# Substitutions in a minibinder against archaeal ribosomal protein eL31

Target, large ribosomal subunit protein eL31: MEERIYTVPLRRHFLKKTRVKRAKAAVNALRRFVKRHMKVEEDELIRIDPKVNEAIWARGAKKPPARIKVLVQKVRREDETHVVYVKLPEEES

Starting binder: SKEKRRLLRILDKAVNRYVKKDFESNEELVRFFDERIEMFKSSPKSGSEAVRRAIEILERAKERIRENEGAEVAMITLNSFNEAFDIIDEGLQ

A model of the two together, with the target as the first chain:
């Protein structure tokens, strides 16, 4: 298992969209960031935890956070499709 | 298994398309769900409890989408695909 913490910039990506579409654009930006930085291949899957979605929509569609801190875990299995999980970081230690 | 990976990929691709595409109406989004549900019903594994439960989640989501608006529809959509993903990942061999 490969695991990293990122602070993902969202604002410069969602400002390009009309206000009611900003939270959706923020989720798309998060997925693209994870694909790039974890080198997610076409046959690998991304699973964004519901708590991450809740954090992005917490203030409605028009006011997503400018950045979001996430824990990203790439689970490697010889016989299975690799899944990249995106979660909120837990308390440190 | 190849079928488990195929079903999980359908769900991951559904989330990806949802966050990239502007849906013009809840009816268009319901049809988007219907298409994915038919893919699951056509699976050789459609008799399994995991696939049956995943279909139920997606069917319930359609009802909830019809009854809601705005950010609630987005949360129903993303959470339903995530929940179906977890059911397939945990329950299908």
């Amino acid at each position: 298992m490969e695991e990293r913490i990122y602070t993902v910039p969202l604002r410069r990506h969602f400002l390009k969209k009309t206000r009611v579409k900003r939270a959706k654009a923020a989720v798309n930006a998060l997925r693209r960031f994870v694909k790039r930085h974890m080198k997610v291949e076409e046959d690998e899957l991304i699973r964004i935890d519901p708590k991450v979605n809740e954090a992005i929509w917490a203030r409605g569609a028009k006011k997503p956070p400018a950045r979001i801190k996430v824990l990203v875990q790439k689970v490697r299995r010889e016989d299975e499709t690799h899944v990249v999980y995106v979660k909120l970081p837990e308390e440190e230690s | 298994s190849k079928e488990k990976r195929r079903l999980l990929r359908i769900l991951d691709k559904a989330v990806n398309r949802y966050v990239k595409k502007d849906f013009e109406s809840n009816e268009e989004l319901v049809r988007f769900f219907d298409e994915r549900i038919e893919m699951f019903k056509s699976s050789p594994k459609s008799g399994s409890e995991a696939v049956r439960r995943a279909i139920e989640i997606l069917e319930r989501a359609k009802e909830r989408i019809r009854e809601n608006e705005g950010a609630e529809v987005a949360m129903i959509t993303l959470n339903s695909f995530n929940e179906a993903f977890d059911i397939i990942d945990e329950g299908l061999q």

All structures and binding effects here are computed rather than measured, so they could be mistaken.

## D22->S

Suppose the binder's loop takes D22->S. What happens to binding?

Result: It is predicted to weaken, so the parent stays. Aspartate forms a salt bridge with target K21, whereas serine offers only a hydrogen bond. Losing the charge beside this lysine probably explains the cost.

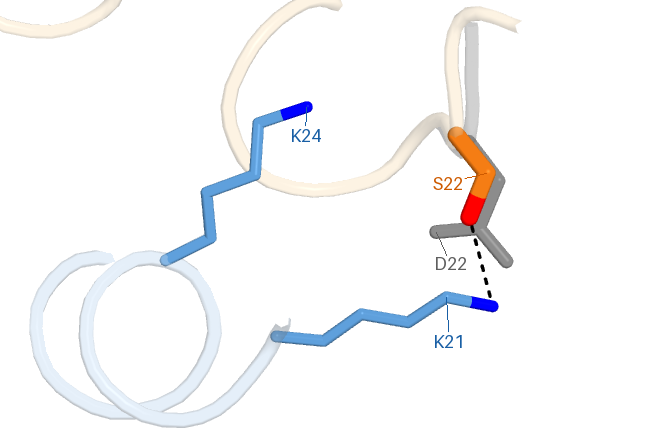
D22->S near target K21 and K24, with the old side chain gray, the new one orange and target residues blue. Each close-up shows one of several predicted models, with close polar atoms joined by dashes; the text follows the consensus of the predictions, so the two can differ.

## Y18->F and D89->N

Do Y18->F in helix 1 and D89->N in helix 4 hurt binding?

Result: Yes, predicted binding suffers, and both are dropped. Phenylalanine keeps tyrosine's packing and backbone hydrogen bond with target K24, and asparagine still hydrogen bonds to target Y85. A hydroxyl and a charge are gone, but the contacts do not explain the decline.

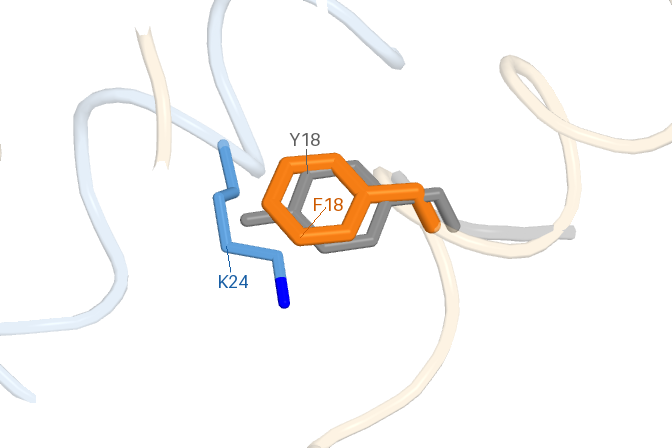
Y18->F beside target K24.

## V15->I and F85->H

How do V15->I in helix 1 and F85->H in helix 4 rate?

Result: Harmful, most likely, so the parent stands. Isoleucine rests against target R31 as valine does. Phenylalanine covers target L45, R47 and V83, but histidine meets only R47, adding a hydrogen bond. Lost hydrophobic contact is a plausible cause, though the substitutions are not tested separately.

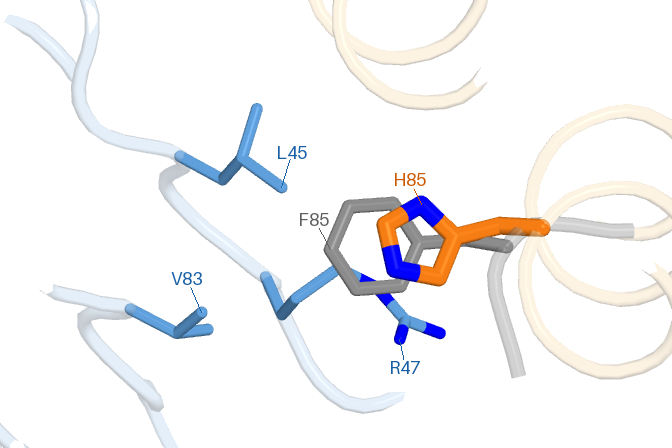
F85->H with target L45, R47 and V83.

## D12->N and K13->I

Suppose helix 1 receives D12->N and K13->I. How does binding respond?

Result: Probably with little change, and neither is kept. Asparagine gives up the salt bridge to target R31 but still packs against target L45 and hydrogen bonds to the target's I46 backbone. Isoleucine loses lysine's faint contact with target E42. The salt bridge seems dispensable in this setting.

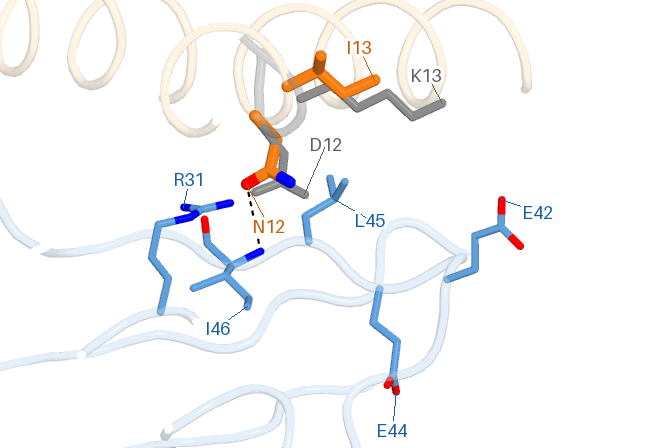
D12->N and K13->I near target R31, E42, L45 and I46.

## D12->S and K13->A

Is there a cost to D12->S and K13->A at the same positions?

Result: Yes, binding is expected to weaken, and the parent remains. Serine also loses the R31 salt bridge while retaining target L45 and I46, and alanine makes no steady contact. Binder N16 gains contact with target R31, but binder L8 leaves target L45. The smaller side chains may support this patch less well.

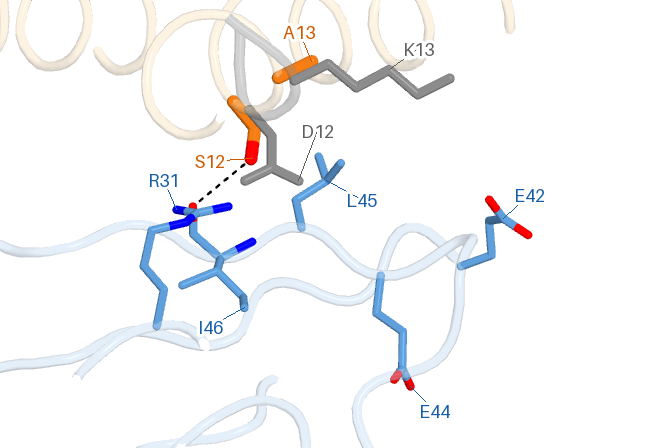
D12->S and K13->A near target R31, E42, L45 and I46.

## N16->E and K20->T

What is the verdict on N16->E and K20->T in helix 1?

Result: Beneficial, most likely, and this design becomes the parent. Asparagine only grazes target R31 and K35, while the longer, acidic glutamate forms a salt bridge with K35. Threonine meets target N28 as lysine does. The charge pair may help, as may removing a lysine near a basic target helix, but the two cannot be separated.

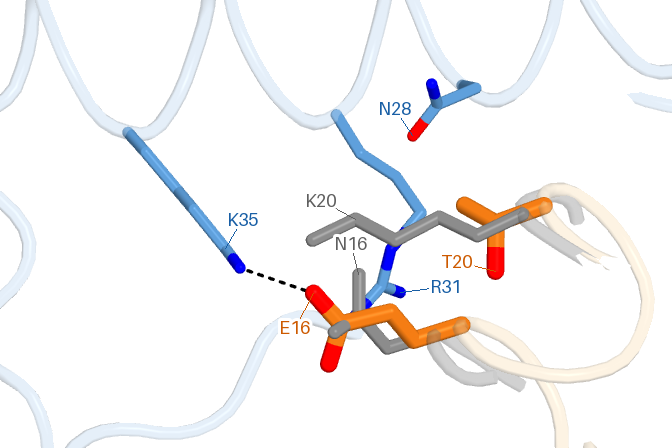
N16->E and K20->T with target N28, R31 and K35.

## A74->L

What happens if helix 4 carries A74->L?

Result: Binding likely improves, and leucine is carried forward. Alanine touches only target W57, whereas leucine also reaches target A23 and K24, apparently filling hydrophobic space between two target helices. Nearby contacts shift too: binder L78 picks up target V27, and binder M75 leaves target N53.

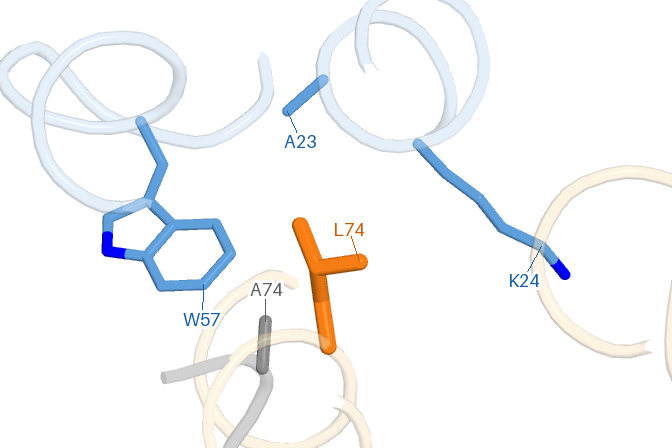
A74->L among target A23, K24 and W57.

## L8->V and E16->K

Do L8->V and E16->K, both in helix 1, harm binding?

Result: Yes, the predicted loss is large, and both are discarded. The shorter valine scarcely reaches target L45, which leucine packs against. Lysine replaces the salt bridge to target K35 with a close like charge, although it pairs with target E42. Poorer packing and repulsion could both contribute.

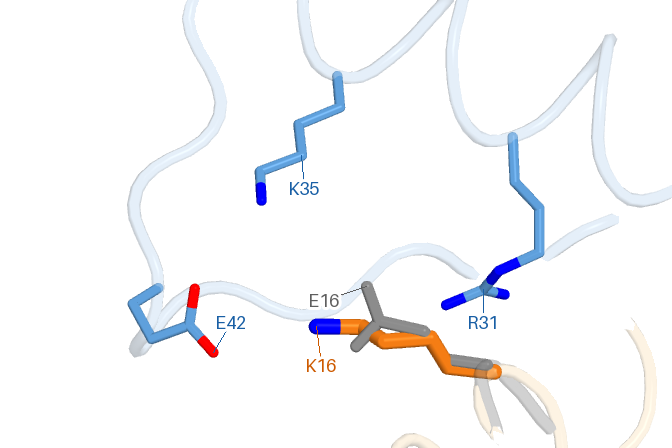
E16->K near target R31, K35 and E42.

## R5->K

How does R5->K, early in helix 1, rate?

Result: Neutral, most likely, so arginine stays. It hydrogen bonds to the target's D79 backbone and lies against target E80 and T81. Lysine keeps the charge but only brushes target D43, E80 and T81, suggesting that arginine's contacts here add little.

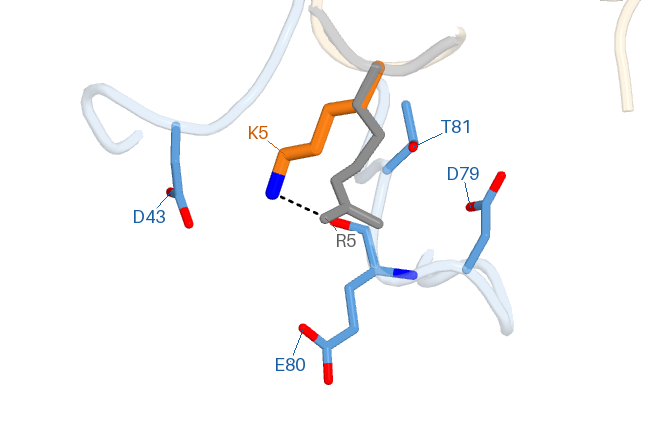
R5->K near target D43, D79, E80 and T81.

## V19->L and M75->R

Suppose V19->L enters helix 1 and M75->R enters helix 4. What follows?

Result: Binding is expected to improve, and both pass into the new parent. Leucine retains valine's contacts with target V27 and N28 and extends to target R31, which binder V15 releases. Arginine lies against target W57 as methionine does. Longer hydrophobic reach or a cation beside an aromatic ring could help, but neither is isolated.

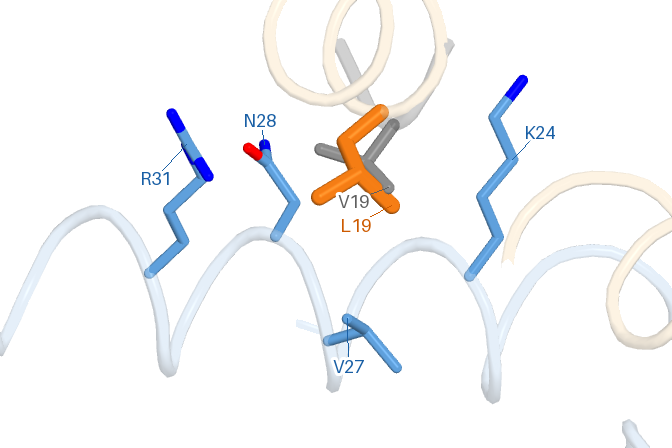
V19->L with target K24, V27, N28 and R31.

## A71->W

Does A71->W in helix 4 hurt binding?

Result: No, it is predicted to be essentially neutral, and alanine stays. Tryptophan keeps the contact with target A61 and adds target W57. Since binder L74, R75 and L78 already meet that ring, more bulk may offer little.

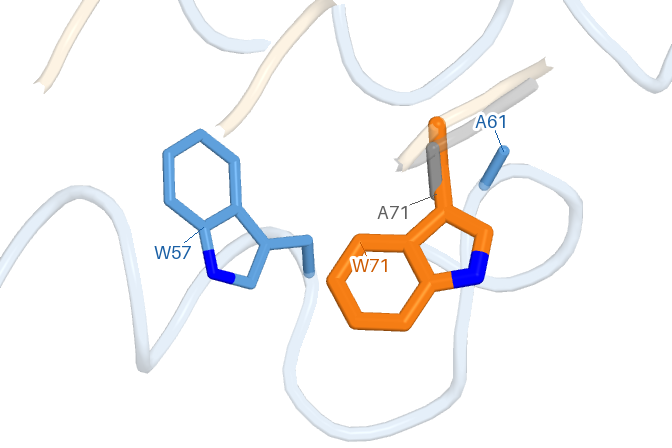
A71->W beside target W57 and A61.

## L19->M and N79->S

How do L19->M in helix 1 and N79->S in helix 4 fare?

Result: Very harmful, most likely, and the parent is retained. Leucine packs against target V27, N28 and R31, while asparagine has no steady target contact. The variant cannot be placed reliably on the target, so its contacts are unknown and the cause is uncertain.

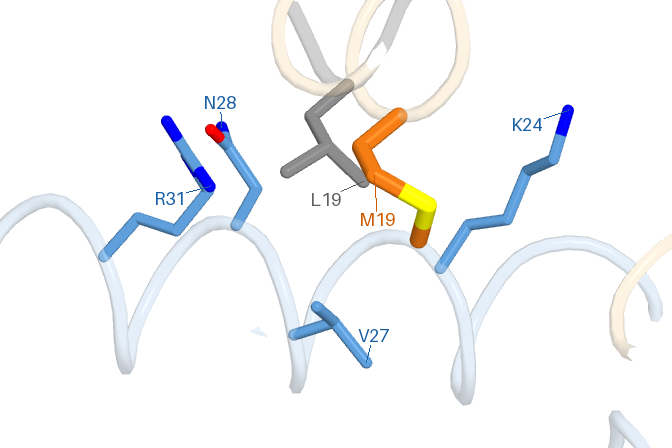
L19->M with target K24, V27, N28 and R31.

## D86->T

Suppose helix 4 takes D86->T. What happens to binding?

Result: Probably very little, and the parent is unchanged. The salt bridge with target R47 becomes a hydrogen bond, and binder N82 adds a backbone hydrogen bond to the same arginine. A neutral polar partner appears sufficient here.

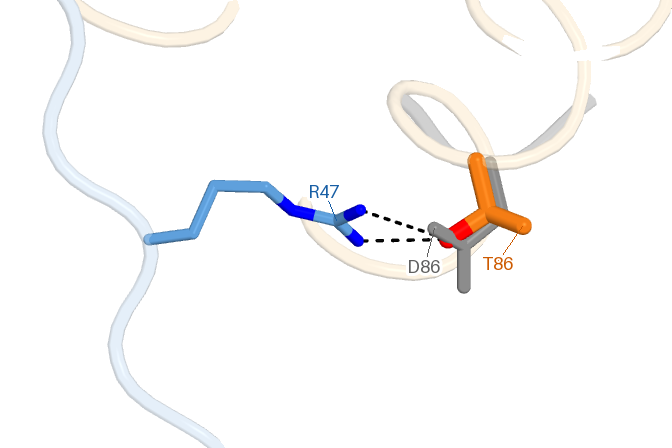
D86->T beside target R47.

## D22->K

Does D22->K in the binder's loop come at a cost?

Result: Yes, binding is predicted to suffer, so aspartate stays. In this parent it forms a salt bridge with target K17. Lysine loses that pairing and brings a positive charge close to target K21. Together with the serine trial, this suggests the site prefers an acid.

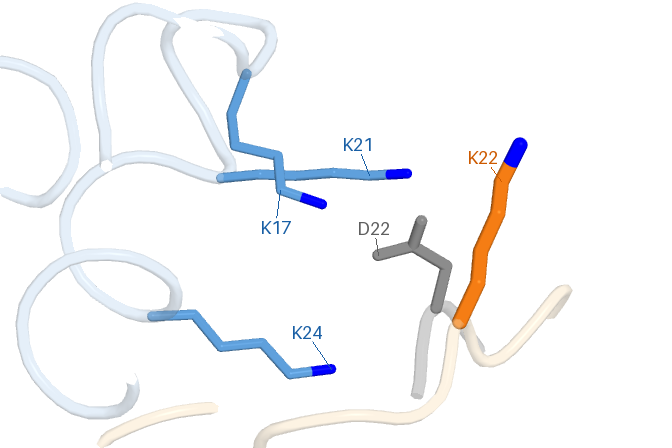
D22->K near target K17, K21 and K24.

## R9->H and D12->V

How do R9->H and D12->V in helix 1 rate?

Result: Strongly harmful, most likely, and neither is adopted. Histidine trades arginine's contacts with target D43 and the E42 backbone for packing on target L45. Valine keeps L45 but loses aspartate's bonds to target R31 and the I46 backbone. Binder E16 also parts from target K35. The loss probably reflects this dismantled polar network.

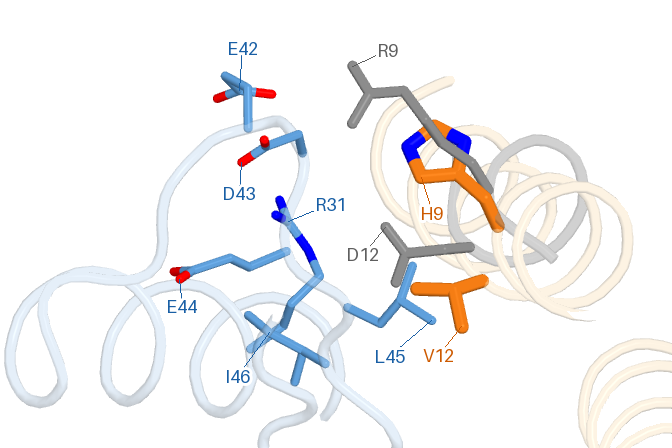
R9->H and D12->V near target R31, E42, D43, L45 and I46.

## L74->Q and F85->Y

What happens if helix 4 receives L74->Q and F85->Y?

Result: Binding probably weakens sharply, so the parent holds. Glutamine still meets target K24 and W57 and hydrogen bonds to the target's V20 backbone, but loses target A23. Tyrosine preserves the packing on target L45 and R47, while binder D22 loses its bridge to target K17. Added polarity at two hydrophobic sites may be responsible, in unknown shares.

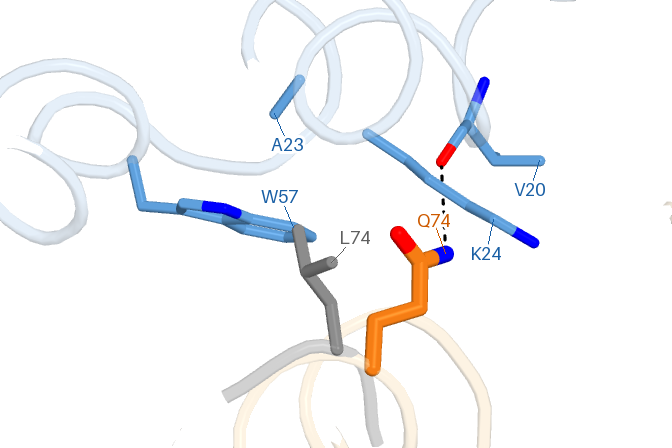
L74->Q among target V20, A23, K24 and W57.

## D12->S and F23->Y

Do D12->S in helix 1 and F23->Y in the loop impair binding?

Result: Yes, severely by prediction, and both are set aside. Serine keeps target L45 but loses the bonds to target R31 and, this time, to the I46 backbone. Binder E16 pairs with R31 instead, and binder L19 loses contact with it. Either ring at position 23 only grazes target K24, which points toward serine without proving it responsible.

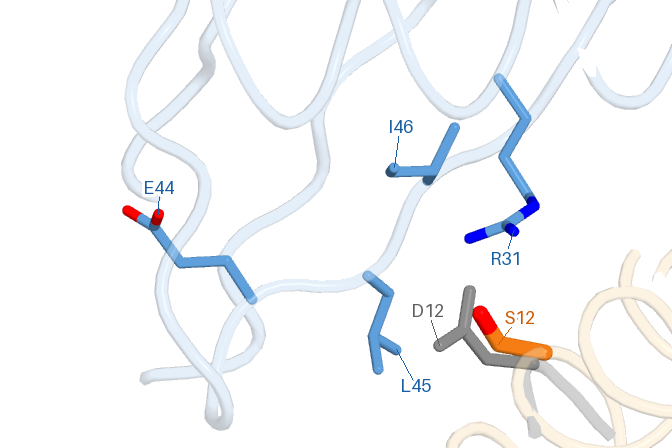
D12->S near target R31, E44, L45 and I46.

## The final design

The best design carries N16->E, V19->L, K20->T, A74->L and M75->R. It is predicted to bind far better than the starting binder, with a confidently modelled interface.

Final binder: SKEKRRLLRILDKAVERYLTKDFESNEELVRFFDERIEMFKSSPKSGSEAVRRAIEILERAKERIRENEGAEVLRITLNSFNEAFDIIDEGLQ

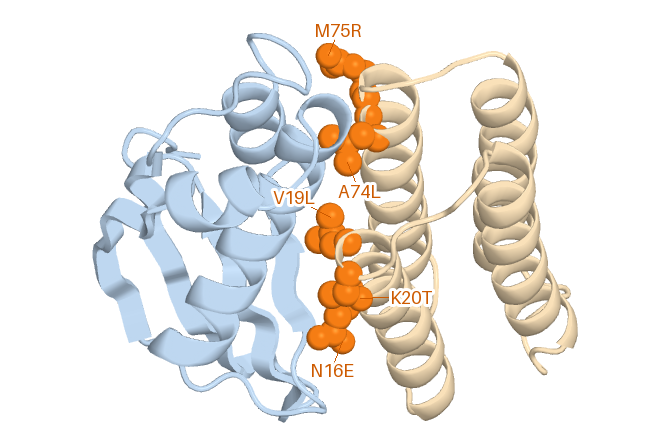
The final complex, with the target pale blue, the binder pale orange and side chains that differ from the start as orange spheres.

## What does this target want from a binder?

The predictions favor hydrophobic side chains on three patches. The clearest case is leucine at binder position 74, against target A23, K24 and W57. Paired substitutions also support leucine at 19 against target V27, N28 and R31, and binder L8 and F85 over target L45.

Around these, the target's basic residues favor acidic or polar partners: binder D22 near target K17 and K21, and binder E16 facing target K35. Position 12 appears to need aspartate or the similarly shaped asparagine, able to hydrogen bond to the target's I46 backbone. Binder positions 5, 71 and 86 tolerate the alternatives tried.

The predictions argue against serine or lysine at 22. With less certainty, because the substitutions come in pairs, they also disfavor lysine at 16, serine or valine at 12, a shorter side chain at 8, and more polar residues at 74 or 85.